The target is a DUF3717 domain-containing protein, or possibly a single domain of it. The site is a mostly helical surface with an adjoining loop, and the binder is a 119-residue nanobody.

Target sequence: MNAITLPQIEAAINYWRNVSPSTGDESRLCPEAAALATPYALMIMSHRRELPMADIGDKARDALARWRAAGGE

Starting nanobody: QVQLVESGGGLVQAGGSLRLSCAASGYTSGILMMGWYRQAPGKERELVAGIFIRTGSTYYADSVKGRFTISRDNAKNTVYLQMNSLKPEDTAVYYCAAAYFRPIIKLYWGQGTQVTVSS

Here is the predicted structure of the unmutated complex.
């Protein structure tokens, strides 16, 4: 799949939030969730349901790859 | 709860400039991105510019690239839209918006400020 959908990025963010919860400042996201929040916010604000993987930064692509390796779809 | 207050709109001749401000208050630590939308009469509201609060990365609609600049005051959750080389087509109500993360993003909106560009 050359694009990520809103349900997929939401699932990935929730996975990372559960695996690596923030410590100390409760408003902070772990690095993987923070990396995914950027494309997610842009999708919501620009009213897009899909975003091409080519438009996603390396840290977010890595976080998605690891989420999929853990069983995510 | 997040509250957004815009200012800086007004009437300007074509070719002129305006600077819009948007101050966020309330529970602002969850804001990931702030931006400006505009809505002309009879048209859909469109995202014009956005800025990611943590990184400072920016987004612009093609219609405003090179003319509009979004920036932020890191200390105060305030963003600015500098609008240069204004055209009558830029006439619209401009809305500030914030993308707030509460595992699902919720958009918060300001009340809007009118920008009118006379030819």
């Amino acid at each position: 799949m050359n694009a990520i959908t809103l349900p997929q990025i939401e699932a990935a963010i929730n996975y990372w939030r559960n695996v690596s919860p923030s410590t100390g400042d409760e408003s902070r996201l772990c690095p993987e969730a923070a990396a995914l929040a950027t494309p997610y916010a842009l999708m919501i604000m620009s009213h897009r349901r899909e975003l091409p993987m080519a438009d996603i930064g390396d840290k977010a692509r890595d976080a998605l790859a690891r989420w999929r390796a853990a069983g995510g779809e | 709860q997040v509250q957004l207050v815009e200012s800086g709109g007004g009437l300007v001749q074509a070719g002129g400039s305006l600077r819009l401000s948007c101050a966020a208050s309330g529970y602002t630590s969850g804001i990931l991105m702030m931006g400006w939308y505009r809505q002309a009469p009879g048209k859909e509201r469109e995202l014009v510019a956005g800025i990611f609060i943590r990184t400072g990365s920016t987004y612009y609609a093609d219609s405003v690239k090179g003319r509009f600049t979004i920036s932020r005051d890191n200390a105060k959750n305030t963003v600015y839209l500098q609008m240069n080389s204004l055209k009558p087509e830029d006439t619209a109500v401009y809305y500030c918006a914030a993308a707030y993360f509460r595992p699902i993003i919720k958009l918060y909106w300001g009340q809007g400020t009118q920008v009118t560009v006379s030819s």

Structures and outcomes alike are computed, with binding effects predicted from modelled interfaces and none measured. Numbering runs sequentially along each chain, not by an antibody scheme. Every swap is made in the nanobody, on the current lead, which begins as the starting design.

The first round evaluates valine in place of Ile104, in CDR3. This binder is predicted to bind about as strongly as the current lead, which stays. Both side chains only graze target Glu10 and Tyr40, so one carbon fewer probably matters little, although binder Pro103 stops packing on target Arg17.

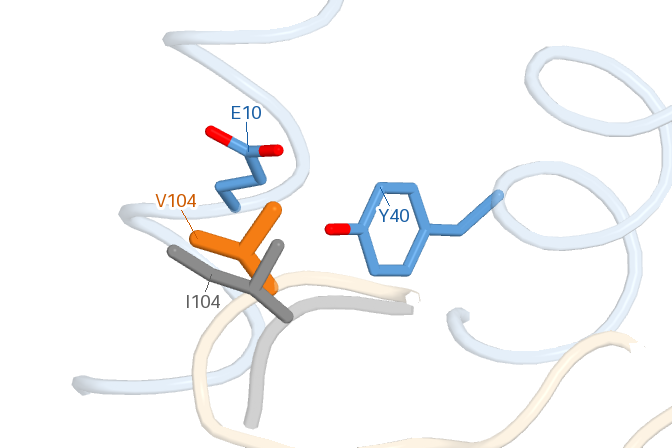
Valine in place of Ile104 near target Glu10 and Tyr40, with the old side chain gray, the new one orange and target residues blue. These views use one predicted model apiece and draw its polar contacts as dashes; the text counts only contacts that most of the models share.

For isoleucine in place of Leu32 (CDR1) with histidine in place of Phe101 (CDR3), the predicted effect is unfavorable. Leu32 brushes target Ala37 and Ala41, while Phe101 lies against target Ile13, Arg17, Leu29 and Tyr40. A polar ring may suit that largely greasy patch poorly, but the variant has no reliable pose and neither swap is isolated.

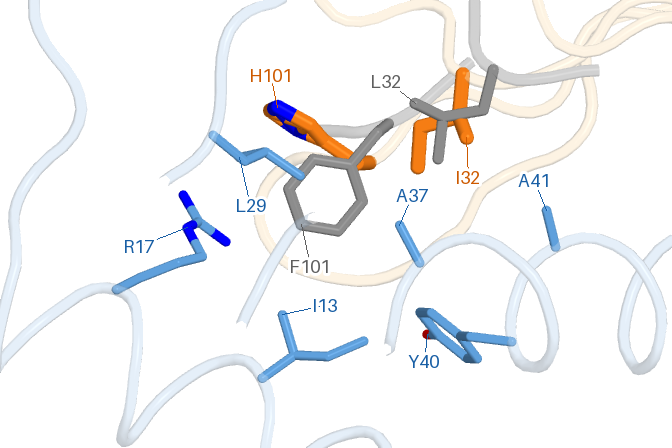
Histidine in place of Phe101 and isoleucine in place of Leu32, with target Ile13, Arg17, Leu29, Ala37, Tyr40 and Ala41.

With lysine in place of Phe101, modelled binding drops. No dependable pose emerges. The swap would put a positive charge among nonpolar groups and beside target Arg17, a likely cost.

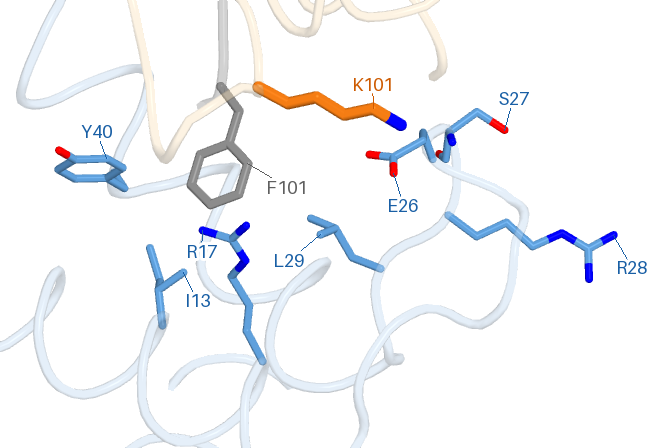
Lysine in place of Phe101, with target Ile13, Arg17, Leu29 and Tyr40.

Phenylalanine in place of Leu32 gives a binder predicted to bind more weakly than the current lead. Its placement is uncertain, but a rigid ring may fit badly where leucine just reaches target Ala37 and Ala41.

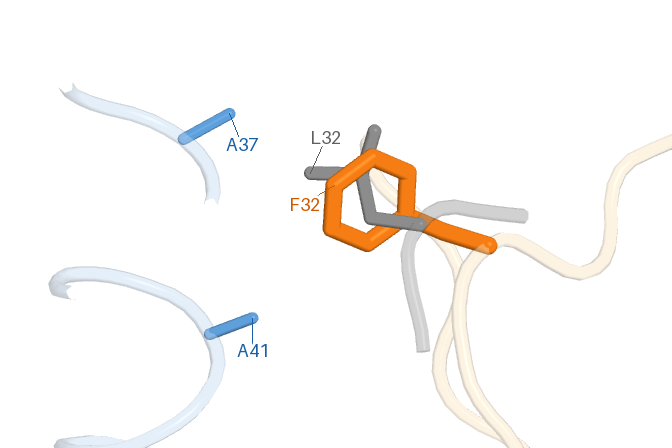
Phenylalanine in place of Leu32, with target Ala37 and Ala41.

The computed effect of arginine in place of Phe101 is unfavorable. The model again settles on no pose. As with lysine, a cation seems a poor substitute for a nonpolar group next to target Ile13 and Arg17.

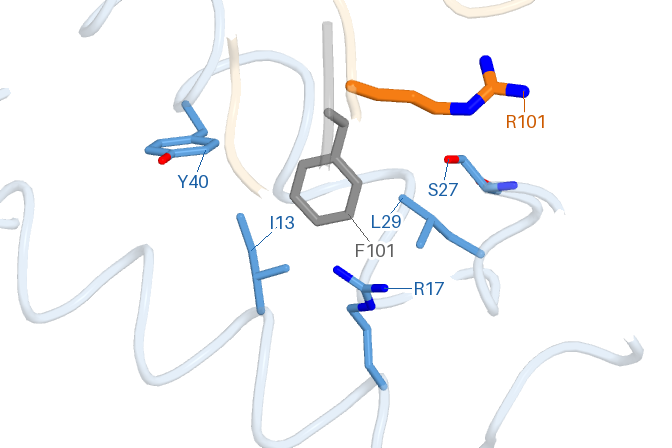
Arginine in place of Phe101, with target Ile13, Arg17, Leu29 and Tyr40.

The next round tries threonine in place of Ser29 (CDR1) and proline in place of Ala99 (CDR3); predicted binding falls. In the lead, Ser29 skims target Ser27 and Ala99 rests on target Met45. Proline could distort the base of CDR3, though with paired swaps and no trustworthy pose the cause stays open.

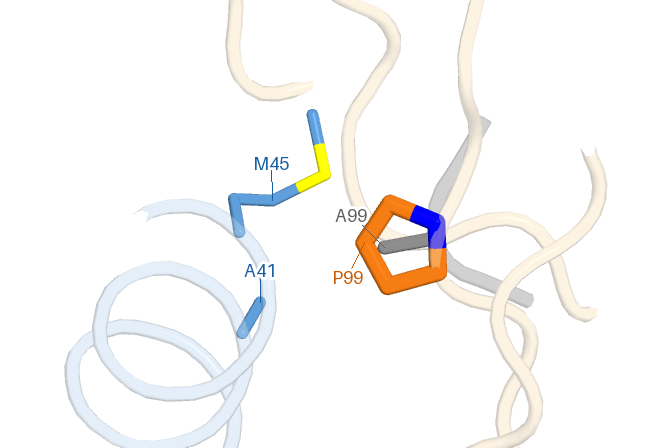
Proline in place of Ala99, with target Ala41 and Met45.

With tyrosine in place of Phe101, the binder is expected to bind about as strongly as the current lead, which is retained. The ring still meets target Ile13, Arg17, Leu29 and Tyr40, and the added hydroxyl appears merely tolerated.

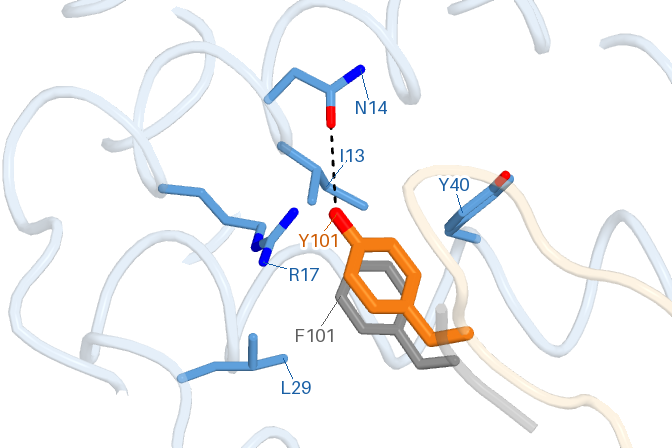
Tyrosine in place of Phe101, with target Ile13, Asn14, Arg17, Leu29 and Tyr40.

For phenylalanine in place of Tyr59, in CDR2, the predicted effect is unfavorable, and the pose becomes uncertain. Tyr59 packs against target Leu42. Only its hydroxyl is removed, and that group has no identified bond to the target, so the contacts do not explain the loss.

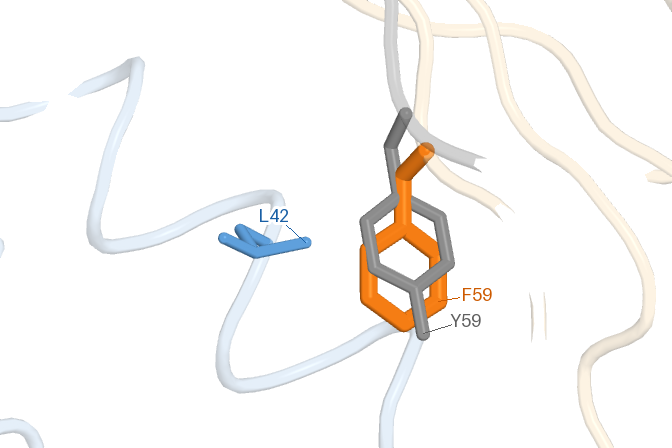
Phenylalanine in place of Tyr59, with target Leu42.

With tyrosine in place of Gly35 (CDR1) and alanine in place of Phe101, modelled binding drops sharply. No convincing pose remains. Tyrosine adds bulk where glycine just touches target Met45, while alanine removes the ring that covers target Ile13, Arg17, Leu29 and Tyr40. Either could be responsible.

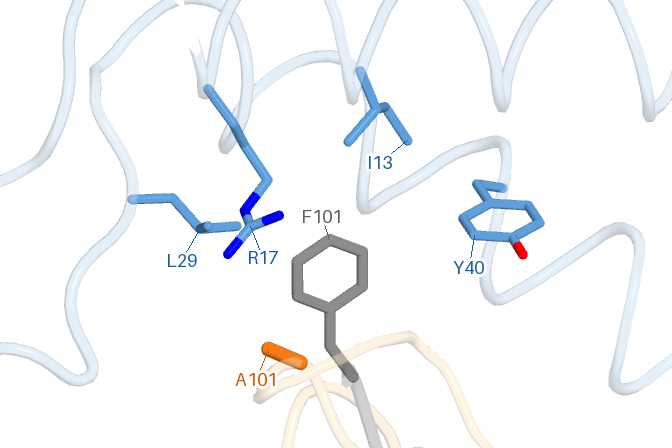
Alanine in place of Phe101, laid onto the earlier design's pose, with target Ile13, Arg17, Leu29 and Tyr40.

Asparagine in place of Gly30 (CDR1) with arginine in place of Pro103 (CDR3) gives a binder predicted to bind more strongly, and it becomes the current lead. Gly30 has no steady target contact, whereas Asn30 grazes target Ser27. Position 103 trades packing on target Arg17 for a backbone hydrogen bond to target Asn14, and binder Arg102 gains one to target Arg17. Removing proline frees a backbone NH and may let the loop settle, but the credit belongs to the pair.

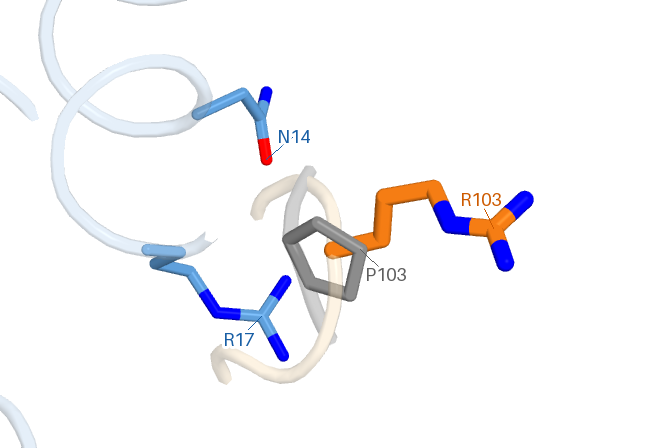
Arginine in place of Pro103, with target Asn14 and Arg17.

The computed effect of asparagine in place of Ala97, at the start of CDR3, is strongly unfavorable. Alanine sits at the edge of target Met45. The variant cannot be placed with confidence; a larger, polar amide plausibly fits poorly beside that hydrophobic side chain.

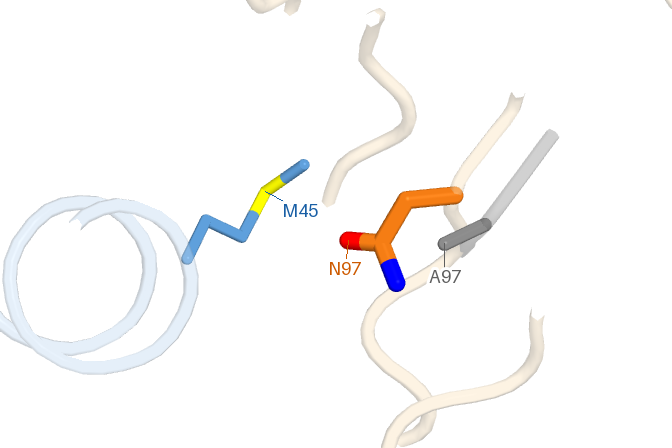
Asparagine in place of Ala97, with target Met45.

Another round tries isoleucine in place of Phe101 and glutamate in place of Arg103; predicted binding falls steeply. Ile101 keeps no steady hold on the patch the ring covers. Glu103 loses the backbone hydrogen bond and only brushes target Asn14 and Arg17, despite a charge that might seem to suit arginine. The loop probably shifts, through either swap or both.

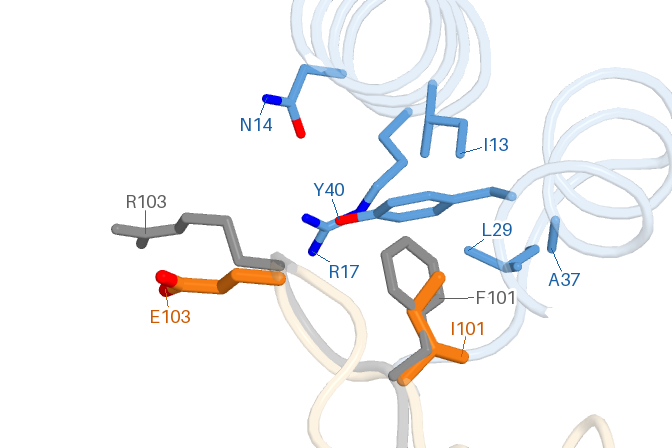
Isoleucine in place of Phe101 and glutamate in place of Arg103, with target Ile13, Asn14, Arg17, Leu29 and Tyr40.

With leucine in place of both Ile104 and Ile105, the binder is predicted to bind far more weakly than the current lead. Position 104 loses its light touch on target Glu10 and Tyr40. Leu105 still packs on target Tyr40 and Ile44, but the backbone hydrogen bond to Tyr40 and the contact with target Ala41 disappear. Binder Phe101 also leaves target Arg17. Hydrophobicity hardly changes, which suggests that branching near the backbone helps shape this stretch.

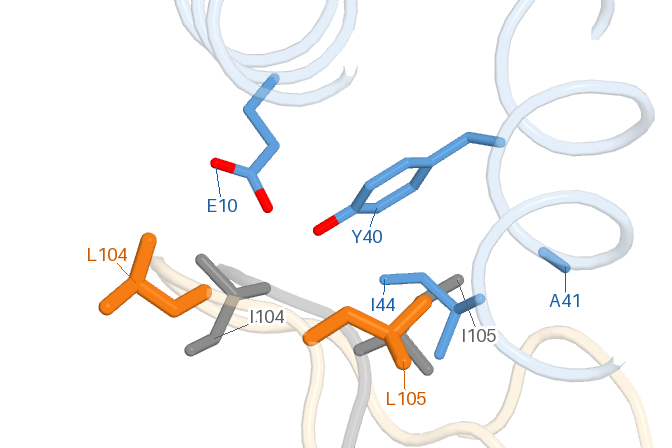
Leucine in place of Ile104 and Ile105, with target Glu10, Tyr40, Ala41 and Ile44.

For glycine in place of Arg102, the predicted effect is unfavorable. The backbone hydrogen bond to target Arg17 survives, but the arginine's packing and salt bridge with target Glu26 are gone. Binder Arg103 also moves its backbone bond from target Asn14 to Arg17. The lost charge pair and a looser loop may both contribute.

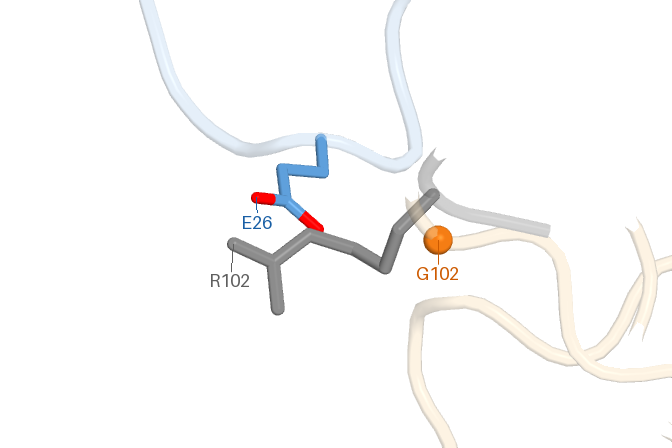
Glycine in place of Arg102, with target Glu26.

With leucine in place of Phe101, modelled binding rises markedly, and this design becomes the current lead. Leucine packs only on target Arg17, giving up the ring's contacts with target Ile13, Leu29 and Tyr40, while binder Ile104 now packs on target Glu10. A smaller nonpolar side chain may let the loop seat better, though the contacts alone do not account for so large a gain.

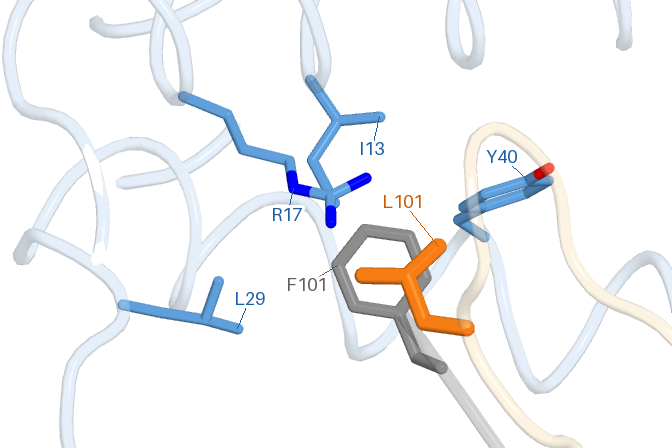
Leucine in place of Phe101, with target Ile13, Arg17, Leu29 and Tyr40.

Proline in place of Met33 (CDR1) with isoleucine in place of Leu107 (CDR3) gives a binder predicted to bind far more weakly than the current lead. Met33 spans target Ala41, Leu42 and Met45, and Leu107 leans on target Ile44. Proline is unlikely to match methionine's reach, but no reliable pose results and the swaps cannot be separated.

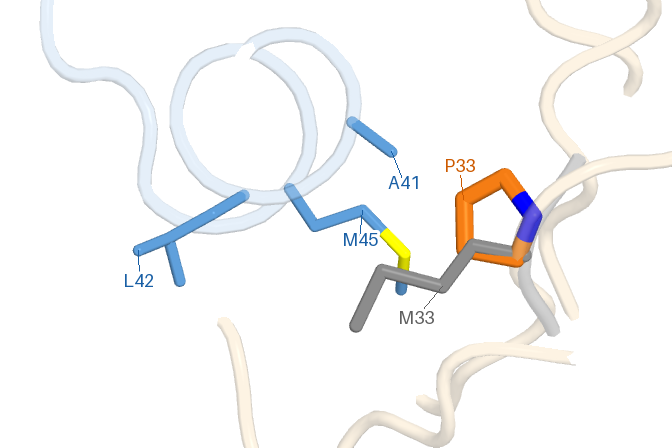
Proline in place of Met33, with target Ala41, Leu42 and Met45.

The computed effect of isoleucine in place of Gly35 is strongly unfavorable. Isoleucine packs on target Met45, which glycine only grazes, and binder Phe52 and Leu101 gain contact with target Ala41 and Tyr40, respectively. However, binder Leu32 and Met33 both lose target Ala41, and Met33 also loses target Leu42. The added bulk seems to lever CDR1 off the helix, consistent with the earlier variant carrying tyrosine here.

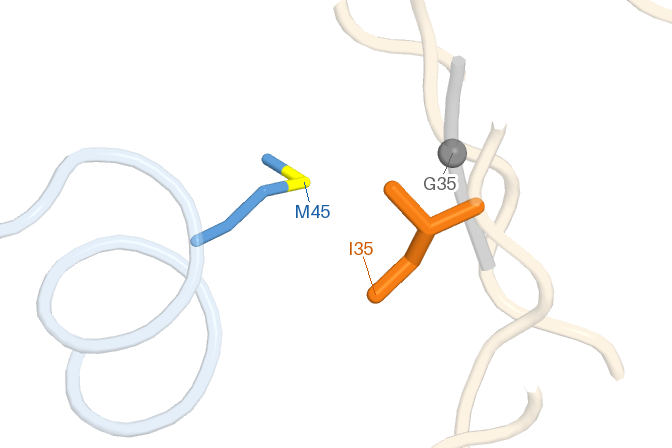
Isoleucine in place of Gly35, with target Met45.

The best design overall carries asparagine in place of Gly30, leucine in place of Phe101 and arginine in place of Pro103. It is predicted to bind far better than the starting nanobody, and its interface is modelled with confidence.

Final nanobody: QVQLVESGGGLVQAGGSLRLSCAASGYTSNILMMGWYRQAPGKERELVAGIFIRTGSTYYADSVKGRFTISRDNAKNTVYLQMNSLKPEDTAVYYCAAAYLRRIIKLYWGQGTQVTVSS

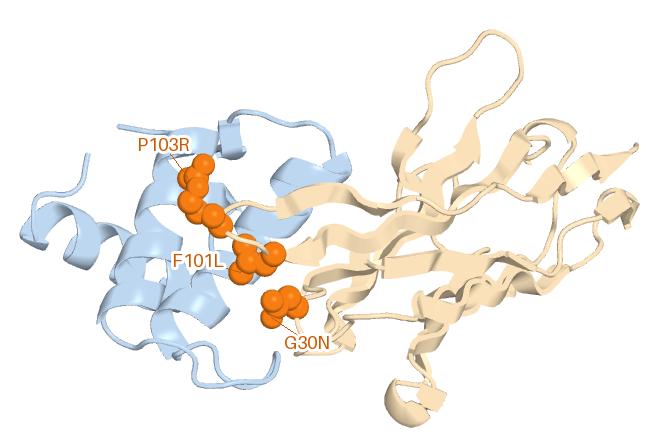
The final complex, with the target pale blue, the binder pale orange and side chains that differ from the start as orange spheres.

The predictions favor hydrophobic cover for the target helix running from Ala37 to Met45. Binder Leu32, Met33, Leu47, Phe52, Tyr59, Ala99, Ile105 and Leu107 supply it, while framework Tyr37 packs on target Met45 and hydrogen bonds to its backbone. Near that methionine, binder positions 35 and 97 do best left as glycine and alanine.

In CDR3, the models favor backbone hydrogen bonds from binder positions 102, 103 and 105 to target Arg17, Asn14 and Tyr40, respectively. They prefer leucine at 101 and arginine over glycine at 102, and the best design has arginine at 103 and isoleucine at 104 and 105. They argue against positive charge at 101, bulk at 35, an amide at 97, phenylalanine at 32 or 59, and leucine at 104 and 105 together. The prolines introduced at 33 and 99 also fare poorly, though each comes with another swap.